User: The target is 4-hydroxy-4-methyl-2-oxoglutarate aldolase.

Target sequence: MSATVFATTDIADDYGDAVYVLAPKFHSFGGVTRFCGPVKTLLAFEDNTKVRAAVEGKGDGQVLVVNGGASKRCALFGGNLAKLAADNGWAGIIINGCVRDTAELAGEQVGIKALAVHPRKSQKRDLGIYDVPVKFAGVRIYPGDWIYADEDGIILSPVKLDL

Starting minibinder: SDKLFKLFGISKEDFEDEEAKEKVESLFDIIGKNEEIMEIMVENSDVIKAIKNDAEKVEQLIKLVKLMQ

Predicted complex (target, then binder):
């Protein structure tokens, strides 16, 4: 059970310029539409090896933020990974890239935001870099930042908000 | 190239690891050959700064950049 109830609209009203709003490019795919947590970052490109490795680990309520370079040539995330993320306690996954298996994604108790869908899988070359800054959607996201996401958007805060 | 070090705001004096420095130099050689890649890397200059002393992560970035070409 989440201990925190929030609305991104209330956060935007209350915090103004102390928080950042990601450009409205993302669609919701998971069975949970409201999620928040500390950020773990991943830089990847058309290769989901390290997306899988991350969600196989303990989530501890984190949000995995994947900069996939906005590639629309394949999916970085699908139904099997969504089940892993839900089972392992990830609050959510935000992907600057594509997902697939959308019916399966919708059945998992985890937040999922992505740019679009694509039926093709990505490569498995063991490439990617954890815990670096990632820049997309008009914001720069650092490991340990906080994400607050719901139906109305995605808010980034450099600190955990006192809600 | 010294030009790219200045562009990315990275001092050659600040490297803690000579292997990492050599890999950053290799990365800059690759970036300098492709204008589209250069634009992407400038937009993401904080990545290079964050990993400049970690030779393994710089090597990973080199491999990622090569896939984008």

Expert: All structures and outcomes here are computed predictions, not experimental findings.

User: Do tryptophan in place of the binder's Ile51 and serine in place of its Gln60 help or harm predicted binding?

Expert: They harm it greatly. Ile51 only grazes the target, while Gln60 rests against target Leu127 and Ile129 and hydrogen-bonds to the Gly128 backbone. The mutant has no reliable pose, so added bulk and a lost bond are both possible causes.

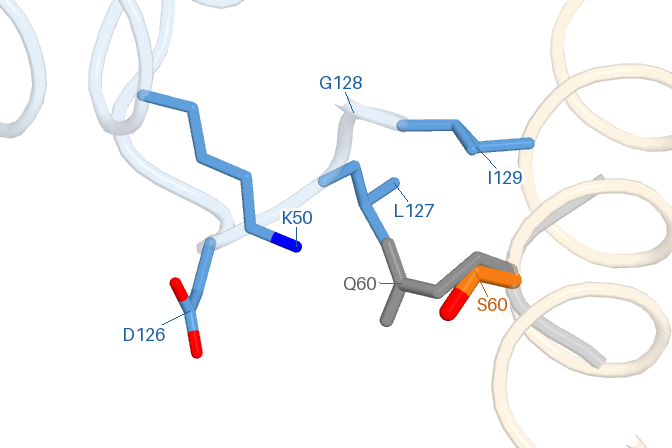
Serine in place of Gln60, overlaid on the parent pose near Leu127, Gly128 and Ile129, with the old side chain gray, the new orange and target residues blue. In every panel, a dashed line is a polar contact in that particular model; the text goes by what most predictions agree on, which may be fewer bonds.

User: Is tryptophan in place of Val47 a neutral change?

Expert: No, it is predicted to be very detrimental. Val47 sits against target Val132, and with tryptophan no dependable pose emerges. The large ring probably lacks room.

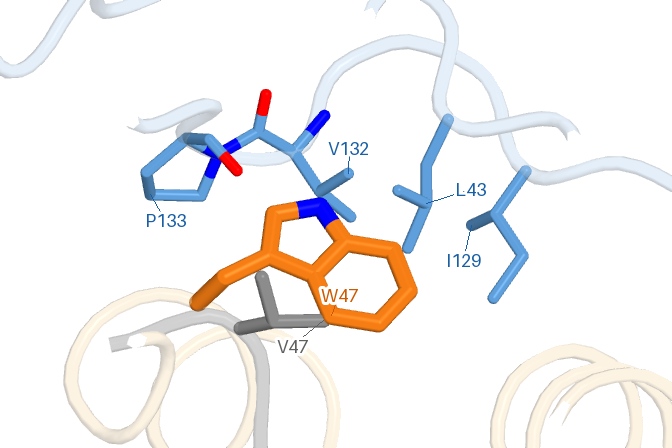
Tryptophan in place of Val47, overlaid on the parent pose near target Val132.

User: Does tryptophan in place of Val47 gain affinity alongside asparagine in place of Met68?

Expert: No, predicted affinity falls sharply, and the binder cannot be placed reliably. The mutant gives up the methionine that touches target Phe45, but tryptophan alone is already damaging, so asparagine's effect is unknown.

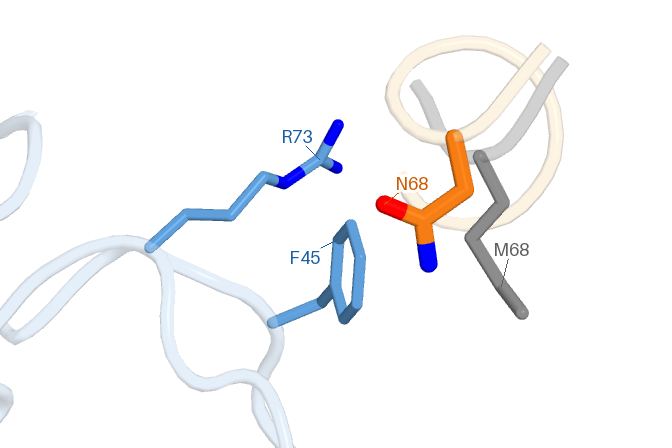
Asparagine in place of Met68, overlaid on the parent pose near target Phe45 and Arg73.

User: Tell me plainly whether glutamine in place of Asn44 and phenylalanine in place of Leu61 help or harm.

Expert: Neither, really, in the prediction. Glutamine, like asparagine, only brushes target Asn67 and Lys135. Phe61 keeps target Ile129 and adds Leu43, but binder Val47 loses target Val132. The parent sequence stays.

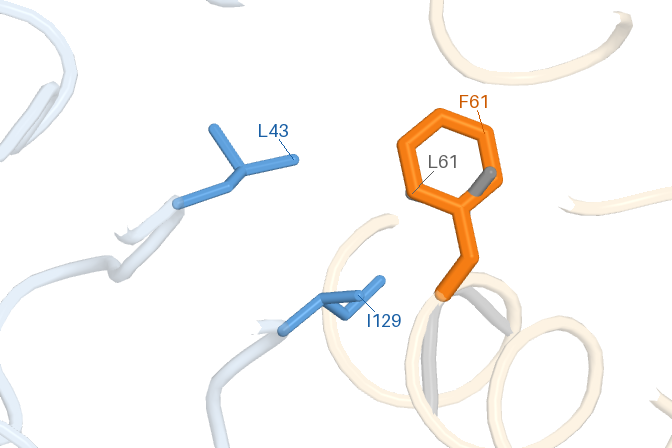
Phenylalanine in place of Leu61, beside target Leu43 and Ile129.

User: Is it neutral to put glutamate in place of Asp46, alanine in place of Val47 and glutamate in place of Lys63?

Expert: Yes, predicted binding is about the same, so none is kept. Glu46 still touches target Pro133 and Arg140, but loses the Arg140 salt bridge and Tyr142 hydrogen bond. Ala47 retains target Val132, and Glu63 retains target Leu127. New packing by binder Ile51 and Leu64 may offset the losses.

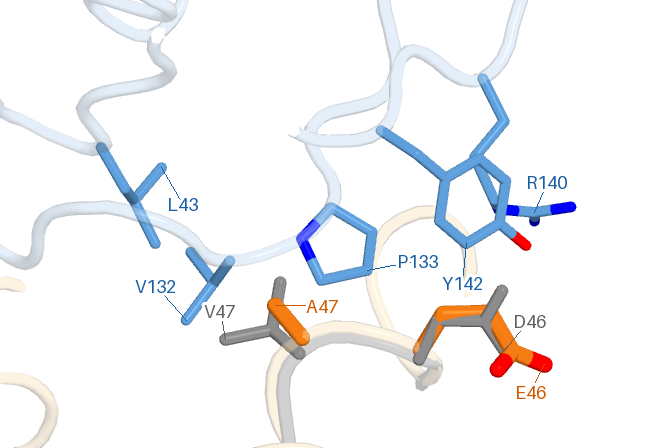
Glutamate in place of Asp46 and alanine in place of Val47, near target Val132, Arg140 and Tyr142.

User: Do glutamine in place of Asn44 and alanine in place of Val47 gain affinity?

Expert: Yes, predicted affinity improves greatly, and this becomes the parent sequence. Where Asn44 hardly reached, Gln44 hydrogen-bonds to target Asn67 and the Lys135 backbone. Ala47 still meets target Val132. Neither replacement brought a gain in its earlier combination, so they may cooperate, with small alanine letting the helix settle where the longer amide can bond.

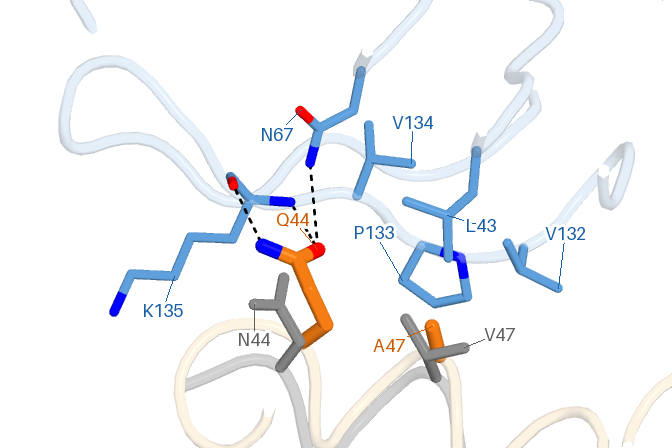
Glutamine in place of Asn44 and alanine in place of Val47, near target Asn67, Val132 and Lys135.

User: Do glutamate in place of Asp46, valine in place of Ile48 and methionine in place of Leu64 help or harm?

Expert: They help predicted binding, and all three join the parent sequence. Met64 keeps target Ala44 and Leu127 and trades Phe45 for Gly128 and Ile129. Glu46 touches target Arg140 but loses aspartate's polar bonds, and position 48 has no stable contact either way. Flexible methionine may follow the target loop better, though its effect is not isolated.

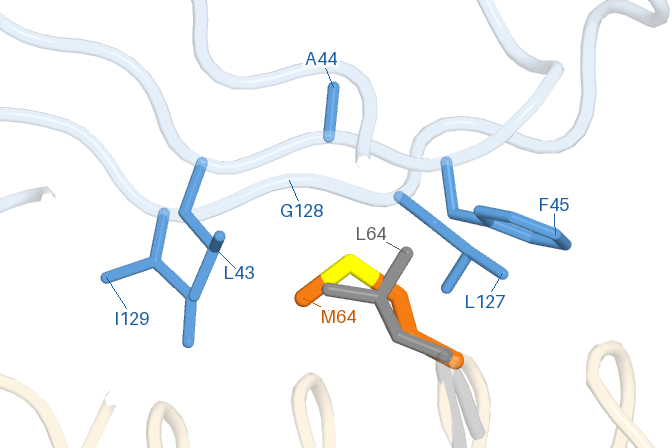
Methionine in place of Leu64, among target Ala44, Phe45, Leu127, Gly128 and Ile129.

User: Are isoleucine in place of Glu46, tryptophan in place of Ala47 and phenylalanine in place of Lys57 neutral together?

Expert: No, they are predicted to be highly detrimental. The binder shifts: position 46 leaves target Pro133 and Arg140, position 47 moves from target Val132 to Asp126 and Leu127, and position 57 from target Ile129 to Leu127. Bulk at 47 is again a plausible cause.

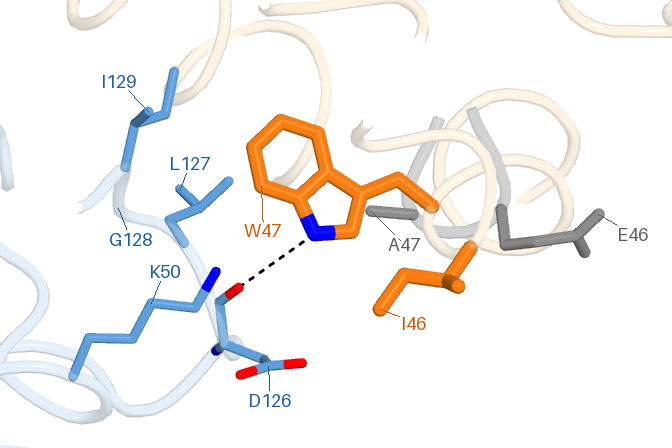
Tryptophan in place of Ala47 and isoleucine in place of Glu46, near target Asp126 and Leu127, with the parent overlaid on the new pose.

User: Is tyrosine in place of Ile40 a gain-of-affinity replacement?

Expert: Yes, predicted affinity improves, and the parent sequence takes it. Ile40 has no lasting contact, whereas tyrosine lies against target Gly69 and hydrogen-bonds to Asn67. Its long ring and hydroxyl appear to extend the interface, outweighing packing lost by binder Glu43 and Lys57.

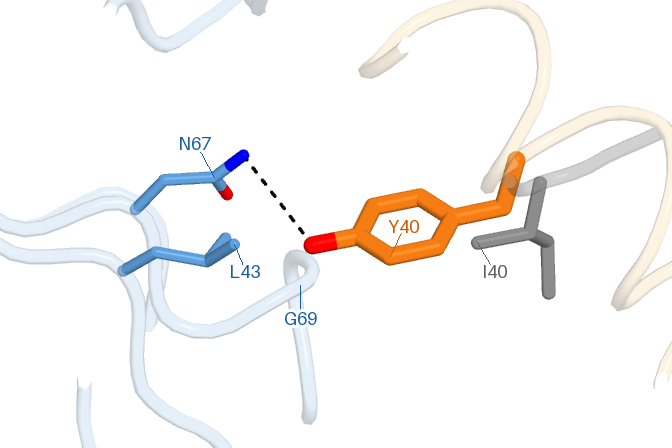
Tyrosine in place of Ile40, beside target Asn67 and Gly69.

User: Do arginine in place of Ala50, phenylalanine in place of Lys57 and leucine in place of Met68 help or harm?

Expert: They severely harm predicted binding, leaving no trustworthy pose. In the parent, Ala50 skims target Val132 and Pro133, Lys57 skims target Ile129, and Met68 meets target Phe45. Arginine may be too large, but the effects cannot be separated.

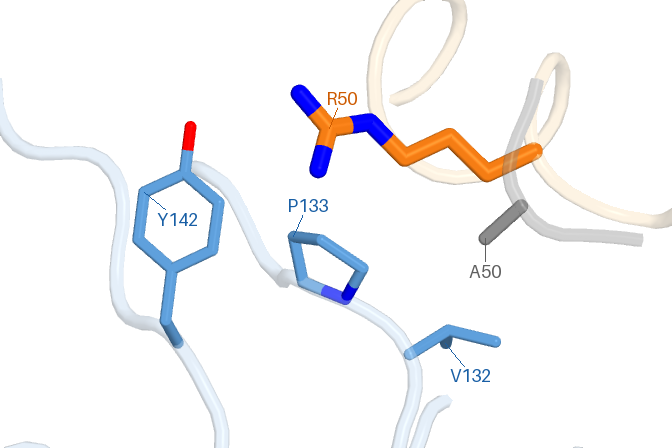
Arginine in place of Ala50, near target Val132, Pro133 and Tyr142.

User: Is asparagine in place of Gln44, with histidine in place of Leu61, neutral?

Expert: No, predicted binding is far weaker, and the pose is uncertain. The shorter amide probably cannot make Gln44's bonds to target Asn67 and Lys135. Histidine also brings polarity where leucine brushes the hydrophobic target residues Leu43 and Ile129.

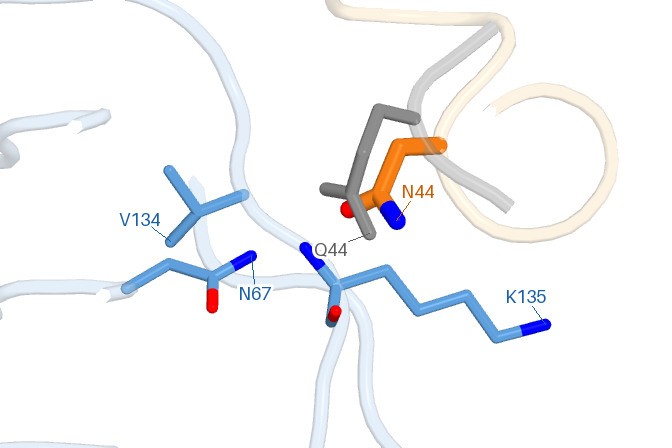
Asparagine in place of Gln44, overlaid on the parent pose near target Asn67 and Lys135.

User: Does affinity rise with histidine in place of Gln44, tyrosine in place of Ala47 and glutamate in place of Lys57?

Expert: No, predicted affinity drops steeply, with no credible pose. Losing glutamine's hydrogen bonds and crowding target Val132 with a ring could each contribute. The role of the charge reversal at 57, which scarcely contacts the target in the parent, is unclear.

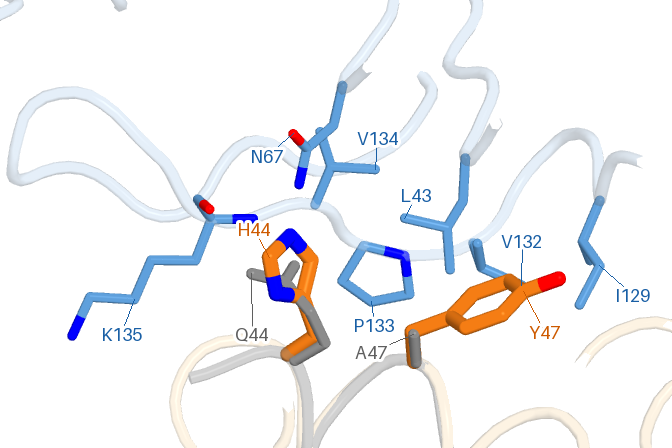
Histidine in place of Gln44 and tyrosine in place of Ala47, overlaid on the parent pose near target Asn67 and Val132.

User: Tell me whether serine in place of Ile51 and tyrosine in place of Leu61 help or harm.

Expert: They harm predicted binding. Tyr61 presses on target Leu43 and Ile129 more than leucine does, but small, polar Ser51 largely loses target Ile129. Binder Tyr40 also loses its hydrogen bond, and Met64 some of its packing.

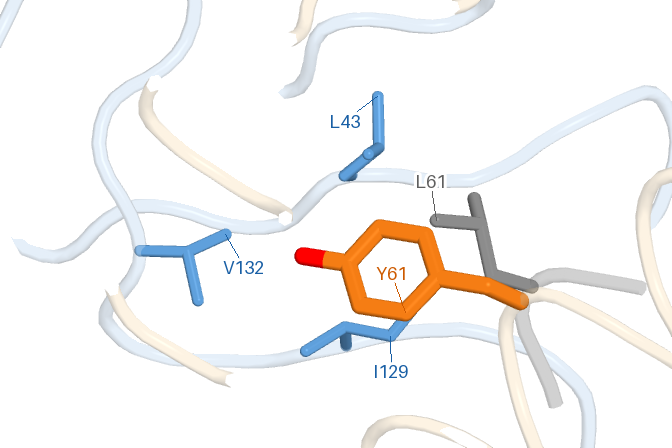
Tyrosine in place of Leu61, beside target Leu43 and Ile129.

User: Are methionine in place of Gln44 and arginine in place of Lys57 neutral?

Expert: No, they are predicted to be very detrimental. Methionine cannot reproduce glutamine's hydrogen bonds and instead meets target Leu43, Phe45 and Gly69 in a shifted pose. Binder Tyr40 loses its contacts, and Arg57 finds no steady partner.

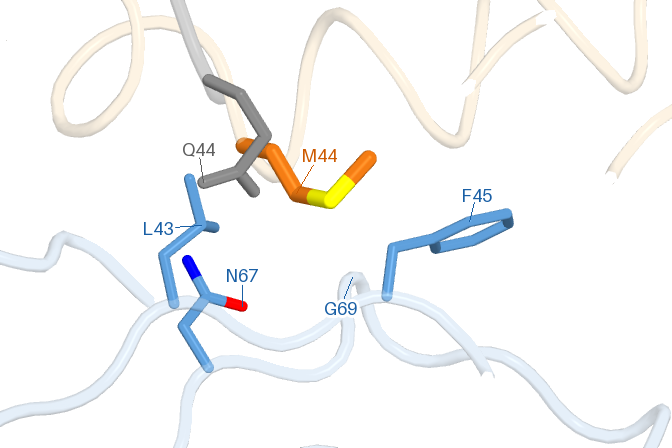
Methionine in place of Gln44, near target Leu43, Phe45 and Gly69, with the parent overlaid on the new pose.

User: Do isoleucine in place of Tyr40 and aspartate in place of Met68 gain affinity?

Expert: No, they greatly reduce predicted affinity. Position 40 loses target Asn67 and Gly69. Asp68 forms a salt bridge with target Arg73 and still touches Phe45, but a charge probably suits that ring less well than methionine does.

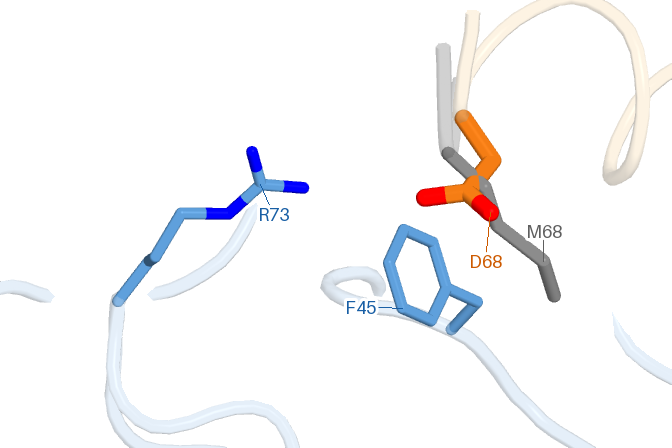
Aspartate in place of Met68, beside target Phe45 and Arg73.

User: Do leucine in place of Glu43, glutamine in place of Glu46 and valine in place of Leu61 help or harm?

Expert: Neither, as modelled, so the parent sequence stands. Leu43 gains packing against target Lys135, and Gln46 keeps target Pro133 and Arg140, suggesting that charge at 46 is dispensable. Val61 only grazes target Ile129, which binder Ile51 and Met64 no longer pack against.

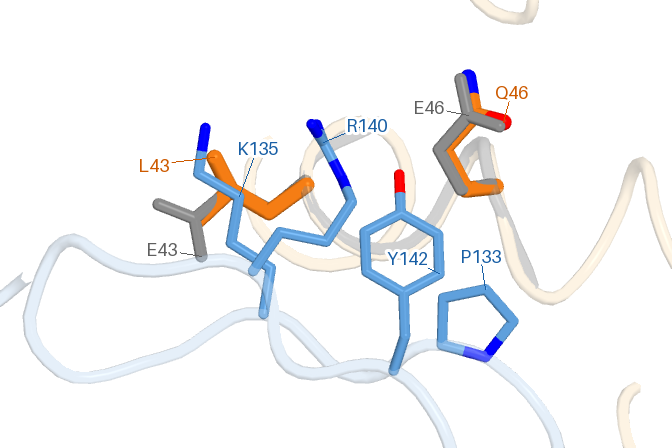
Glutamine in place of Glu46 and leucine in place of Glu43, near target Pro133, Lys135 and Arg140.

User: Is phenylalanine in place of Glu43 neutral?

Expert: No, it is predicted to be detrimental. The ring leans on target Lys135, which glutamate hardly touches, but Met64 loses target Gly128 and Leu67 trades target Phe45 for Leu127. The local gain may unsettle the neighbouring helix.

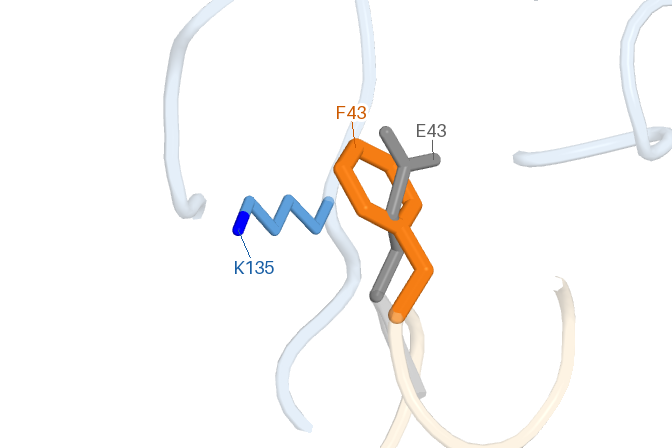
Phenylalanine in place of Glu43, beside target Lys135.

User: Is phenylalanine in place of Leu61, alone, a gain-of-affinity replacement?

Expert: No, it reduces predicted affinity. Contact with target Leu43 and Ile129 grows, yet Tyr40 loses its bond to target Asn67, as in the Tyr61 mutant. That may explain why Phe61 was tolerated in an earlier pair, before Tyr40 was present.

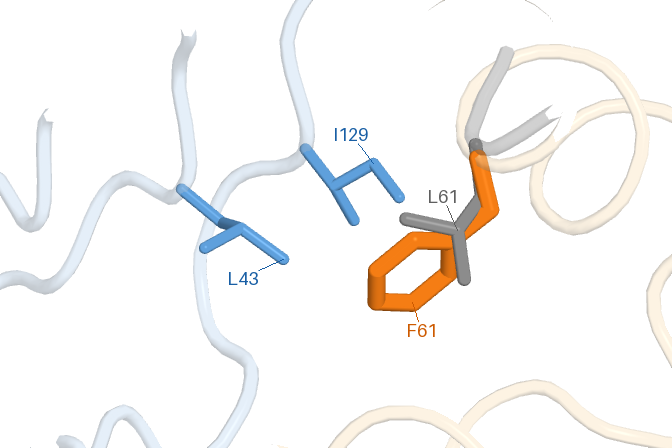
Phenylalanine in place of Leu61, near target Leu43 and Ile129.

User: Do alanine in place of Tyr40 and leucine in place of Ile51 help or harm?

Expert: They harm predicted binding. Leu51 keeps target Ile129 and adds Val132, but alanine cannot reach target Asn67 or Gly69, which is probably the greater loss.

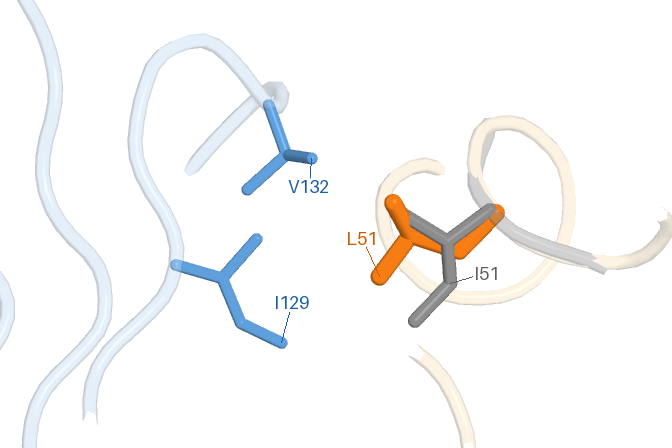
Leucine in place of Ile51, beside target Ile129 and Val132.

User: Which design is best overall, and what does this target want?

Expert: The best predicted design is: SDKLFKLFGISKEDFEDEEAKEKVESLFDIIGKNEEIMEYMVEQSEAVKAIKNDAEKVEQLIKMVKLMQ

It carries Tyr40, Gln44, Glu46, Ala47, Val48 and Met64. Its interface is confidently modelled, and its predicted binding is far better than the starting design's.

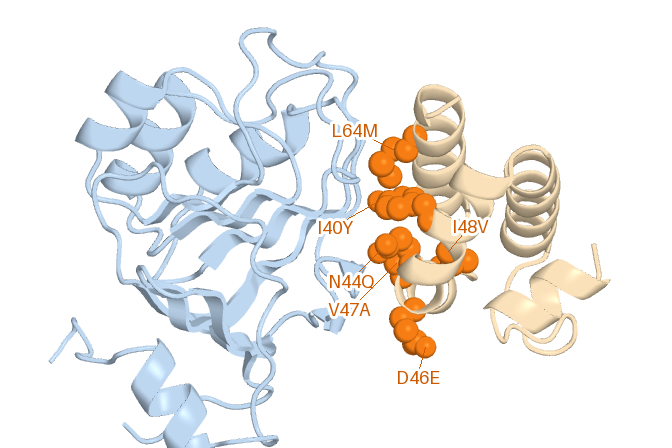
The final complex, with the target pale blue, the binder pale orange and side chains that differ from the start as orange spheres.

On the binder's third helix, the predictions favor long hydrogen-bonding side chains at 40 and 44: tyrosine and glutamine share target Asn67, and glutamine also reaches the target's Lys135 backbone. They favor small alanine at 47 against target Val132 and a hydrophobic residue at 51 against target Ile129. Position 46 appears to accept glutamate or glutamine.

On the fourth helix, the favored design has Gln60 bonding to the backbone of target Asp126 and Gly128, Lys63 and Met64 lying against that same loop, and hydrophobic Leu67 and Met68 covering target Phe45.

The predictions argue against large rings at 47, aromatic residues at 43 or 61, and giving up Tyr40 or Gln44. An added contact tends not to pay when it costs the hydrogen bonds to target Asn67.